The starting design was an 88-residue minibinder that laid two helices across the strands and neighbouring loops of its target, a ubiquitin Mut7-C domain-containing protein from Eubacteriales. Every complex described here was modelled, so the outcomes are predictions too, with nothing measured.

The target sequence, possibly one domain of the protein: MKITIRFYGPLDKYGSQLGLYQQEIKSDFTLAQLVEQLGVPYSSLGLVVVNSVKRDVGYRLEENDEVKFFPIIAGG

The starting binder: MSERERLERALRETNRRIDVVEAGQDRVDAMRYRVRKSRALSEAEKRRMLRVLARIHMTLLRIAVPLHDEASELHKALEAAKAAEAGQ

This is the structural model for those sequences.
């Protein structure tokens, strides 16, 4: 299935440096599995938003989900 | 005005603010990319420009994250309001 991903700030090194991009994944894939596949350390993630709603890593991805990864913002 | 309508209006306004901030983030991302690719800039110039862009990027993130948080809460509240109306 296809999803759309965007990484913000320093996290853009784990994805496309041109912003939003499509990613092909297995049809039975959780957000945790996606994070692990992309090699993103959990310690670097602040907020994950799927289709405008915050989700934890147990969220089950669906066709055409738009996933936005925000970093931890120190000093906040 | 109904609770559902109030929440719908609030969500539209929050989304409008998100669109503005994300347009700014898109522009910063594009500028960082062009600076990194430039053959006309010295390494010192690239470092200076990337430092400025990094500060702008972080300022936009400090604005964006609370807006996304608010949009998520409004979305949840709106779904609850719809469910309450359906149960009437």
């Amino acid at each position: 299935m296809k999803i759309t991903i965007r990484f913000y700030g320093p996290l853009d090194k784990y994805g496309s440096q041109l912003g939003l991009y499509q990613q092909e994944i297995k049809s039975d894939f959780t957000l945790a599995q996606l994070v692990e596949q992309l090699g993103v350390p959990y310690s670097s993630l602040g907020l994950v938003v799927v289709n405008s709603v915050k989700r934890d890593v147990g969220y089950r991805l669906e066709e055409n989900d738009e996933v936005k990864f925000f970093p931890i913002i120190a000093g906040g | 005005m109904s609770e559902r309508e109030r929440l719908e209006r609030a969500l539209r306004e929050t989304n409008r603010r998100i669109d503005v901030v994300e347009a700014g983030q898109d522009r910063v991302d594009a500028m960082r990319y062009r600076v990194r690719k430039s053959r006309a800039l010295s390494e010192a110039e690239k470092r200076r420009m990337l430092r400025v862009l990094a500060r702008i990027h972080m300022t936009l993130l400090r604005i964006a994250v609370p807006l996304h948080d608010e949009a998520s809460e409004l979305h949840k509240a709106l779904e609850a309001a719809k469910a309450a109306e359906a149960g009437q």

The binder's first helix relied largely on charge: E22 paired with target K68, D26 and D29 with target R6, and R32 with target D12. Its second helix covered a hydrophobic patch around target F70, P71 and I73, then ran on to target V53 and K54. A script chose mutations, and each candidate was compared with its parent, the best design up to that point.

The first candidate was Y33N/S72W. Y33 had rested on target L18, while S72 lay against target V53 and K54, hydrogen-bonding to the latter's backbone. It ranked worse and could not be placed reliably on the target. Tryptophan may have been too bulky for the serine's site, or the tyrosine ring may have been missed.

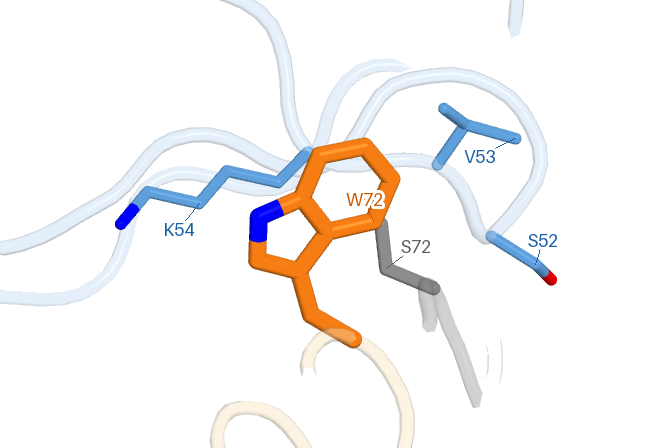
S72W is shown by target S52, V53 and K54, with the old side chain gray, the new one orange and target residues blue. Throughout, dashed lines are the polar contacts of just the one model drawn; the text follows the consensus of the predictions, so the two can differ.

Next came Y33A/L61F/A71L. Y33 had touched target L18, L61 sat among target Y8, F70, P71 and I73, and A71 grazed target S52. This candidate ranked far worse. No dependable arrangement emerged, so there were no contacts to interpret, although a rigid ring could plausibly have crowded the leucine's site.

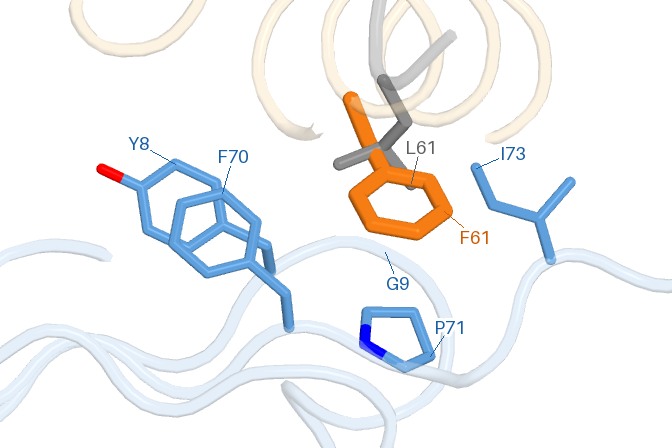
L61F is shown among target Y8, G9, F70, P71 and I73.

In D29Y/V65E/H75M, the aspartate had paired with target R6 while lying near the like-charged D12, the valine had touched target F70, and the histidine target V53. The result ranked worse. Y29 hydrogen-bonded to the backbone of target F7 and contacted D12, L18 and G19; E65 met target I73, and M75 stayed on V53. Losing a salt bridge and putting a charge beside hydrophobic surface probably outweighed the additions.

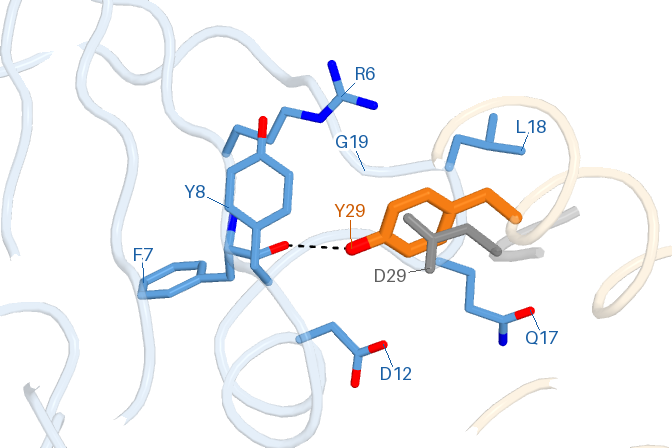
D29Y is shown with target R6, F7, Y8, D12 and L18.

Q25I/H68F/S72Q altered the residues lying on target Y8, on F70, and on V53 and K54, respectively. It ranked worse than the parent. I25 kept target Y8, and F68 spread across target V49, S52 and F70, but Q72 lost both V53 and the bond to the K54 backbone. That loss was a possible cause, though the mutations were not separated.

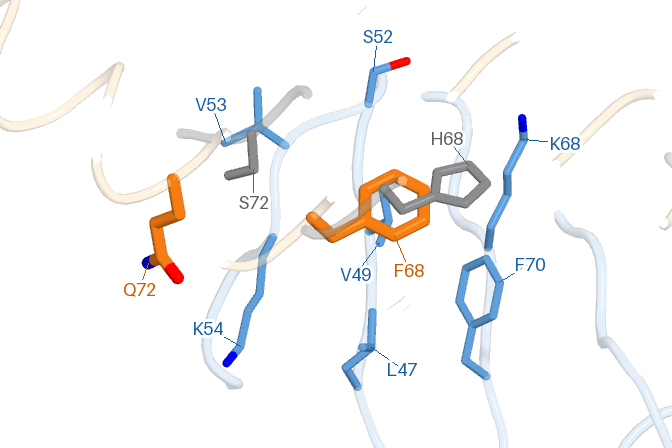
H68F and S72Q are shown facing target V49, S52, V53, K54 and F70.

With E22A/S72E, the residues replaced were a glutamate linked to target Y8 and K68 and the serine bonded to the target's K54 backbone. The pair ranked far worse, and its position on the target was uncertain. Alanine can make neither of the glutamate's polar links, so the binder may have been loosened at two separate sites.

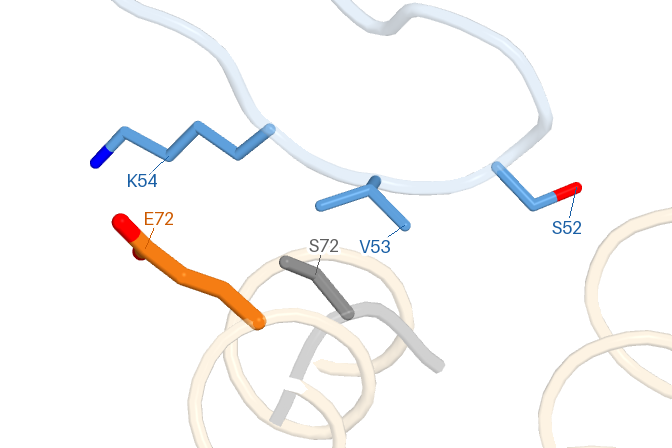
S72E is shown beside target S52, V53 and K54.

D26L/R62N/A71L followed. D26 had formed a salt bridge with target R6, whereas R62 and A71 only brushed target I73 and S52. This one ranked worse. L26 leaned on target R6, N62 remained marginal, and L71 settled against target S52. The added hydrophobic contact apparently did not repay the lost charge pair.

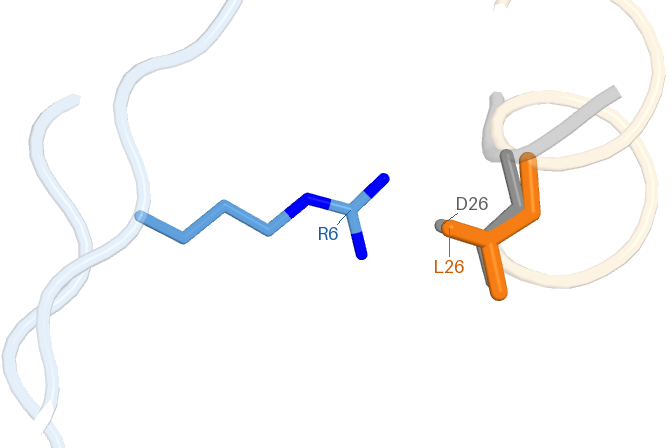
D26L is shown next to target R6.

Y33F/V65Q changed the tyrosine on target L18 and the valine on target F70, and ranked worse. F33 now scarcely reached L18, while Q65 touched target F70 and I73. Binder D29 no longer sat close to target D12, but that relief was perhaps offset by the thinner L18 contact or by an amide on nonpolar surface.

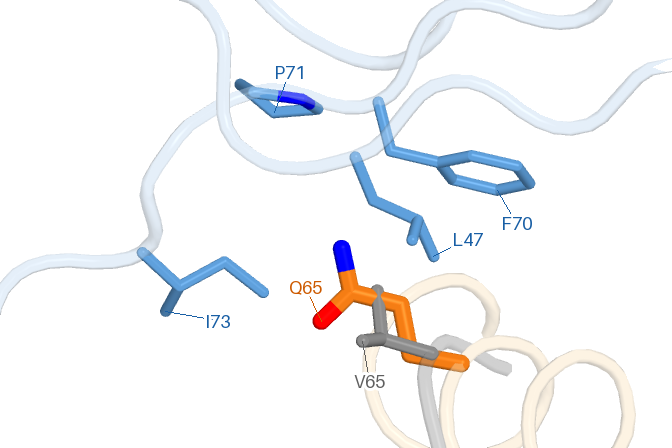
V65Q is shown with target L47, F70, P71 and I73.

Then came H57F/A71H/K76F. H57 had lain on target G9 and bonded to its backbone, A71 skimmed target S52, and K76 had no lasting contact. The candidate ranked better and became the parent, carrying all three mutations forward. F57 covered target Y8, G9, P10 and P71, H71 bonded to the target's S52 backbone, and F76 reached target V53.

Binder D29 and R32 also gained hydrogen bonds to the target's G9 backbone, although E22 lost its bond to target Y8, L61 left that ring, and M58 left target I73. A likely reading is that the new rings covered more nonpolar surface while other side chains took over satisfying the glycine backbone.

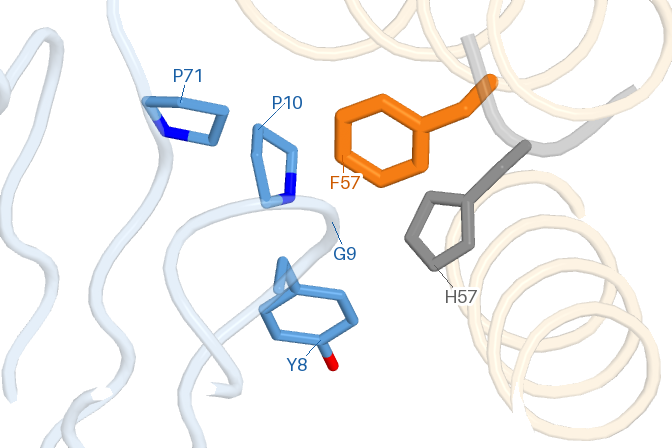
H57F is shown against target Y8, G9, P10 and P71.

Q25I/R32Y/S72E replaced the glutamine on target Y8, the arginine holding target G9 and D12, and the serine bonded to target K54. It ranked far worse. I25 touched target Y8 and F70, and D26 gained a bond to Y8, but Y32 found no stable partner and E72 met K54 without the backbone bond. The missing polar links seemed the likeliest cost.

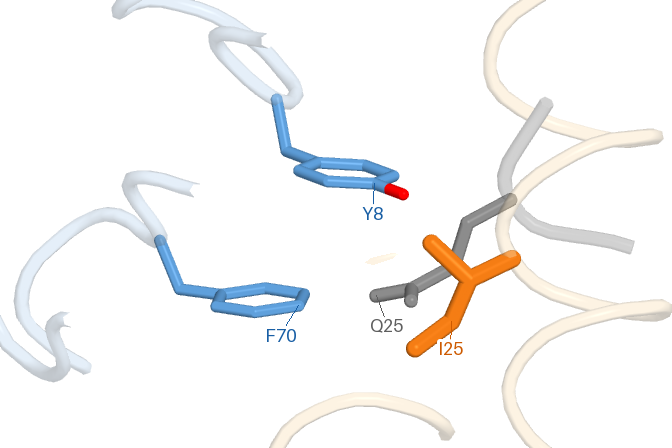
Q25I is shown with target Y8 and F70.

In V21L/E22D/R36A, the valine had made no persistent contact, while E22 and R36 had salt bridges to target K68 and D12. The candidate ranked far worse. D22 kept its bridge, but neither L21 nor A36 engaged the target, and binder D29 and R32 lost their hold on target G9. R36 may have helped to steady that whole network.

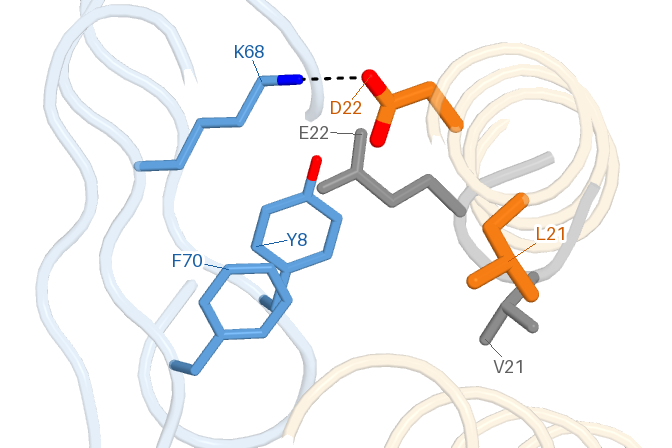
E22D and V21L are shown near target Y8, K68 and F70.

E22P/R62E/F76R involved the partner of target K68, an arginine now resting on target I73, and the ring on target V53. It ranked far worse, with no trustworthy model of the complex. Proline lacks the backbone hydrogen-bond donor that a helix uses, so it may have disturbed the first helix, though the other mutations could also have contributed.

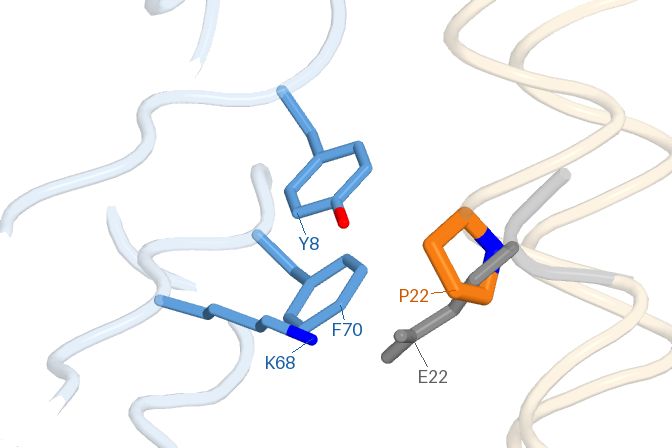
E22P is shown near target Y8, K68 and F70, with the candidate laid onto the parent's pose.

The next candidate was H68F/S72T. In this parent, H68 touched target L47, V49 and F70, and S72 bonded to the target's K54 backbone. It ranked better, and both mutations passed into the new parent. F68 kept the histidine's neighbours and added target S52, while T72 preserved the backbone bond and contacted target V53. Phenylalanine probably suited the hydrophobic patch, and threonine supplied a methyl group without giving up the hydroxyl. H68F had earlier fared differently alongside Q25I/S72Q, suggesting that its companions mattered.

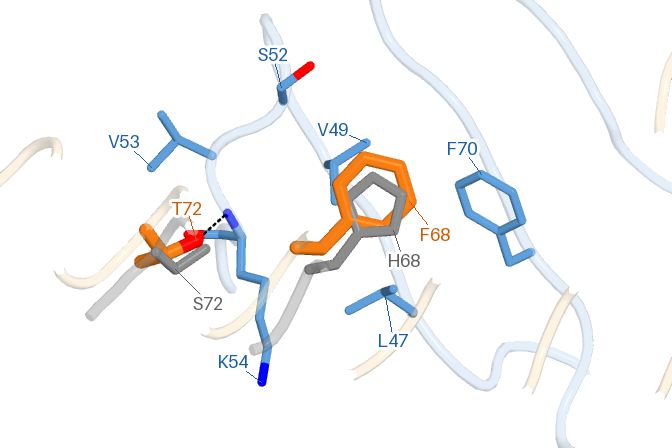
H68F and S72T are shown with target L47, V49, S52, V53, K54 and F70.

E22I/L61Y/T72Q exchanged the glutamate paired with target K68, the leucine on target F70, P71 and I73, and the threonine at target V53 and K54. It ranked worse. Y61 added hydrogen bonds to the backbone of target L47 and P71, but I22 traded the salt bridge for contact with target F70, and Q72 kept the K54 bond while losing V53. The extra hydrogen bonds seemingly could not cover those losses.

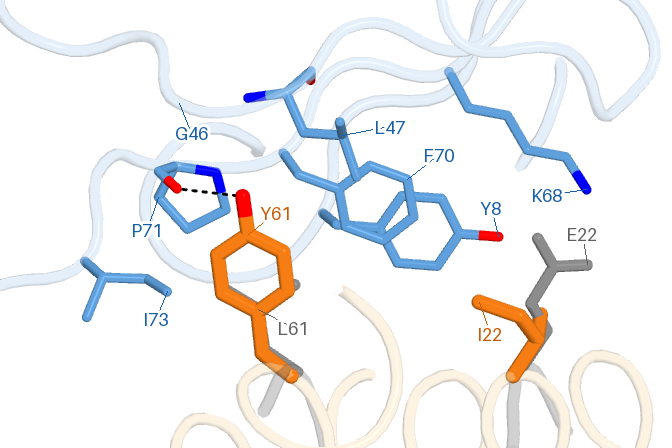
L61Y and E22I are shown with target L47, K68, F70, P71 and I73.

In R36M/F57L, the arginine had paired with target D12 and the ring had covered target Y8, G9 and P71. This candidate ranked worse. M36 merely grazed target L18, L57 made no consistent contact, and binder D29 and R32 let go of target G9. The same release had accompanied R36A, supporting a steadying role for the arginine, although the missing ring may have counted too.

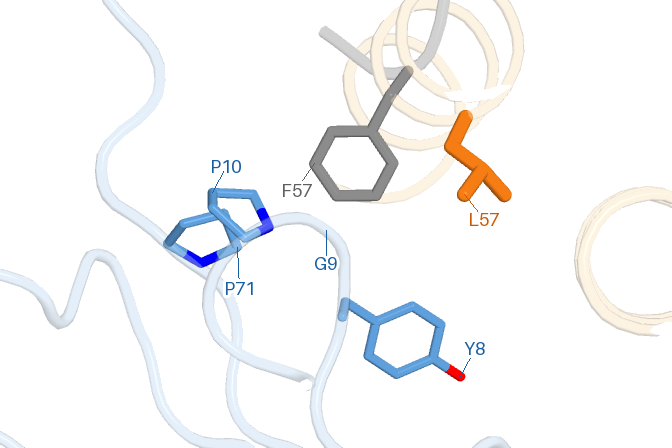
F57L is shown by target Y8, G9, P10 and P71.

Q25M/A30L/E73R changed the glutamine on target Y8 and two residues with no regular target contact. It ranked better, and the design with all three became the parent. M25 spanned target Y8 and F70, L30 lightly brushed target L18, and R73 remained unengaged. Flexible methionine plausibly fitted the two aromatic rings well, but isoleucine had reached both in a candidate that ranked far worse, so these contacts alone did not establish the cause.

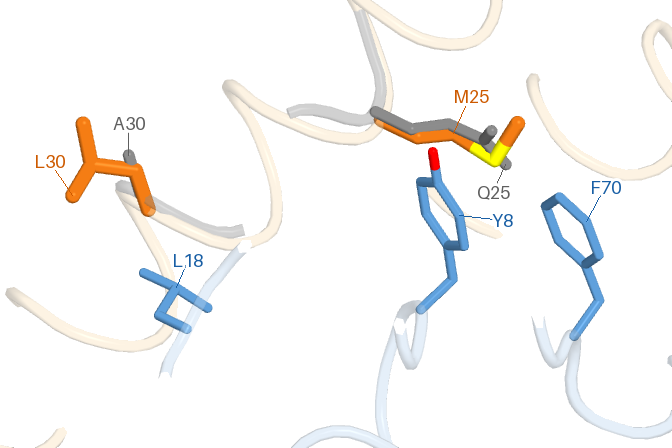
Q25M and A30L are shown with target Y8, L18 and F70.

E22D/L61I/F76K altered the residues on target K68, on the F70, P71 and I73 patch, and on V53. The combination ranked far worse. D22 retained the salt bridge, but I61 lost target P71 and K76 left target V53. Binder R62 and F68 also slipped off target I73 and L47, respectively, suggesting a poorer fit along much of the second helix.

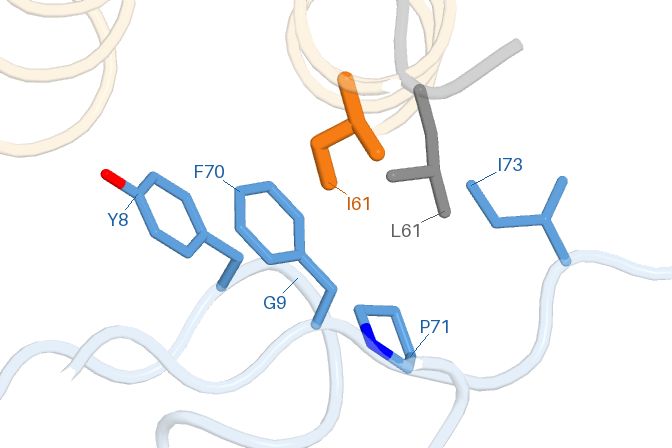
L61I is shown among target Y8, G9, F70, P71 and I73.

With E22D/F57E/H71A, the old residues had engaged target K68, the surface formed by Y8, G9 and P71, and the S52 backbone. It ranked far worse. D22 still paired with K68 and E57 bonded to the target's G9 backbone, but binder D29 and R32 lost their own bonds there, and A71 hardly reached S52. Replacing an aromatic cover with a charge probably hurt, as may the loss of the histidine's bond.

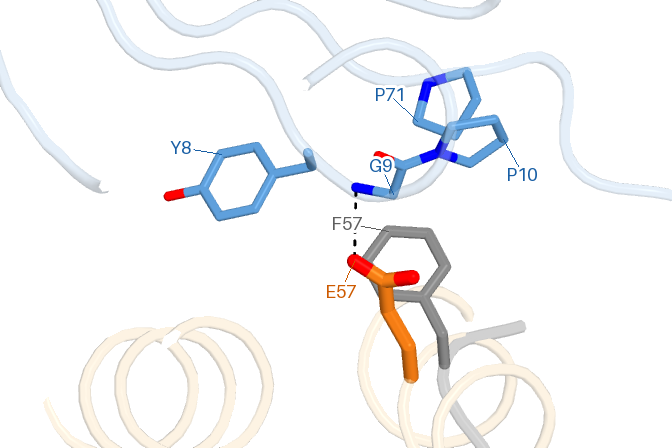
F57E is shown against target Y8, G9, P10 and P71.

E22D/V65F/H71A changed the same partners of target K68 and S52, together with a valine that only skimmed target L47 and I73. It ranked worse. F65 contacted target G46, L47, F70 and I73, while D22 kept its bridge and A71 again lacked the S52 bond. Since the other two mutations were shared with the previous candidate, V65F appeared better tolerated than F57E, though its effect alone remained unknown.

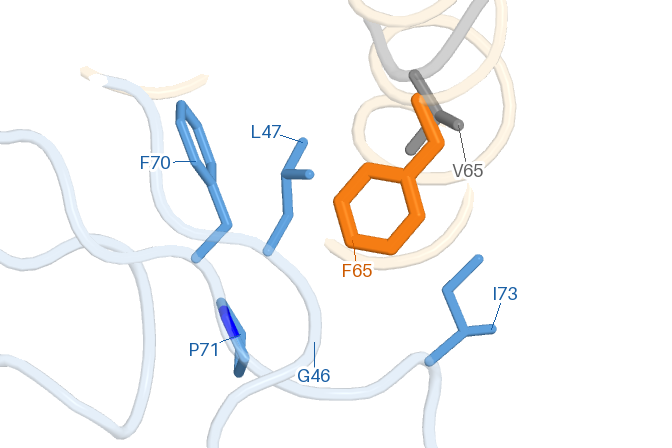
V65F is shown with target G46, L47, F70, P71 and I73.

The best design overall therefore carried Q25M/A30L/H57F/H68F/A71H/S72T/E73R/K76F. It ranked far better than the start, and its interface was predicted with confidence.

Its sequence: MSERERLERALRETNRRIDVVEAGMDRVDLMRYRVRKSRALSEAEKRRMLRVLARIFMTLLRIAVPLFDEHTRLHFALEAAKAAEAGQ

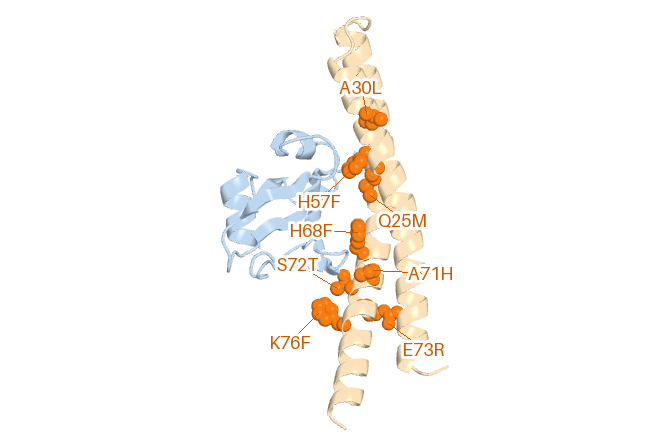
The final complex is shown with the target pale blue, the binder pale orange and side chains that differ from the start as orange spheres.

On the binder's second helix, the predictions favored hydrophobic cover: phenylalanine at 57 over target Y8, G9 and P71, leucine at 61 on target F70, P71 and I73, phenylalanine at 68 over target L47, V49 and F70, and another at 76 on target V53. Beside these, they favored histidine at 71 and a compact threonine at 72, bonding to the backbone of target S52 and K54.

On the first helix, they favored methionine at 25 against target Y8 and F70, tyrosine at 33 on target L18, and complementary charges: E22 for target K68, D26 and D29 for target R6, and R32 and R36 for target D12.

Mutations always came in groups, so each single-position preference is an inference. With that caution, the predictions argued against removing those charge pairs, reshaping binder L61, placing long or bulky side chains at 72, and putting charges at 57, 65 or 76, where the target offered mostly nonpolar surface.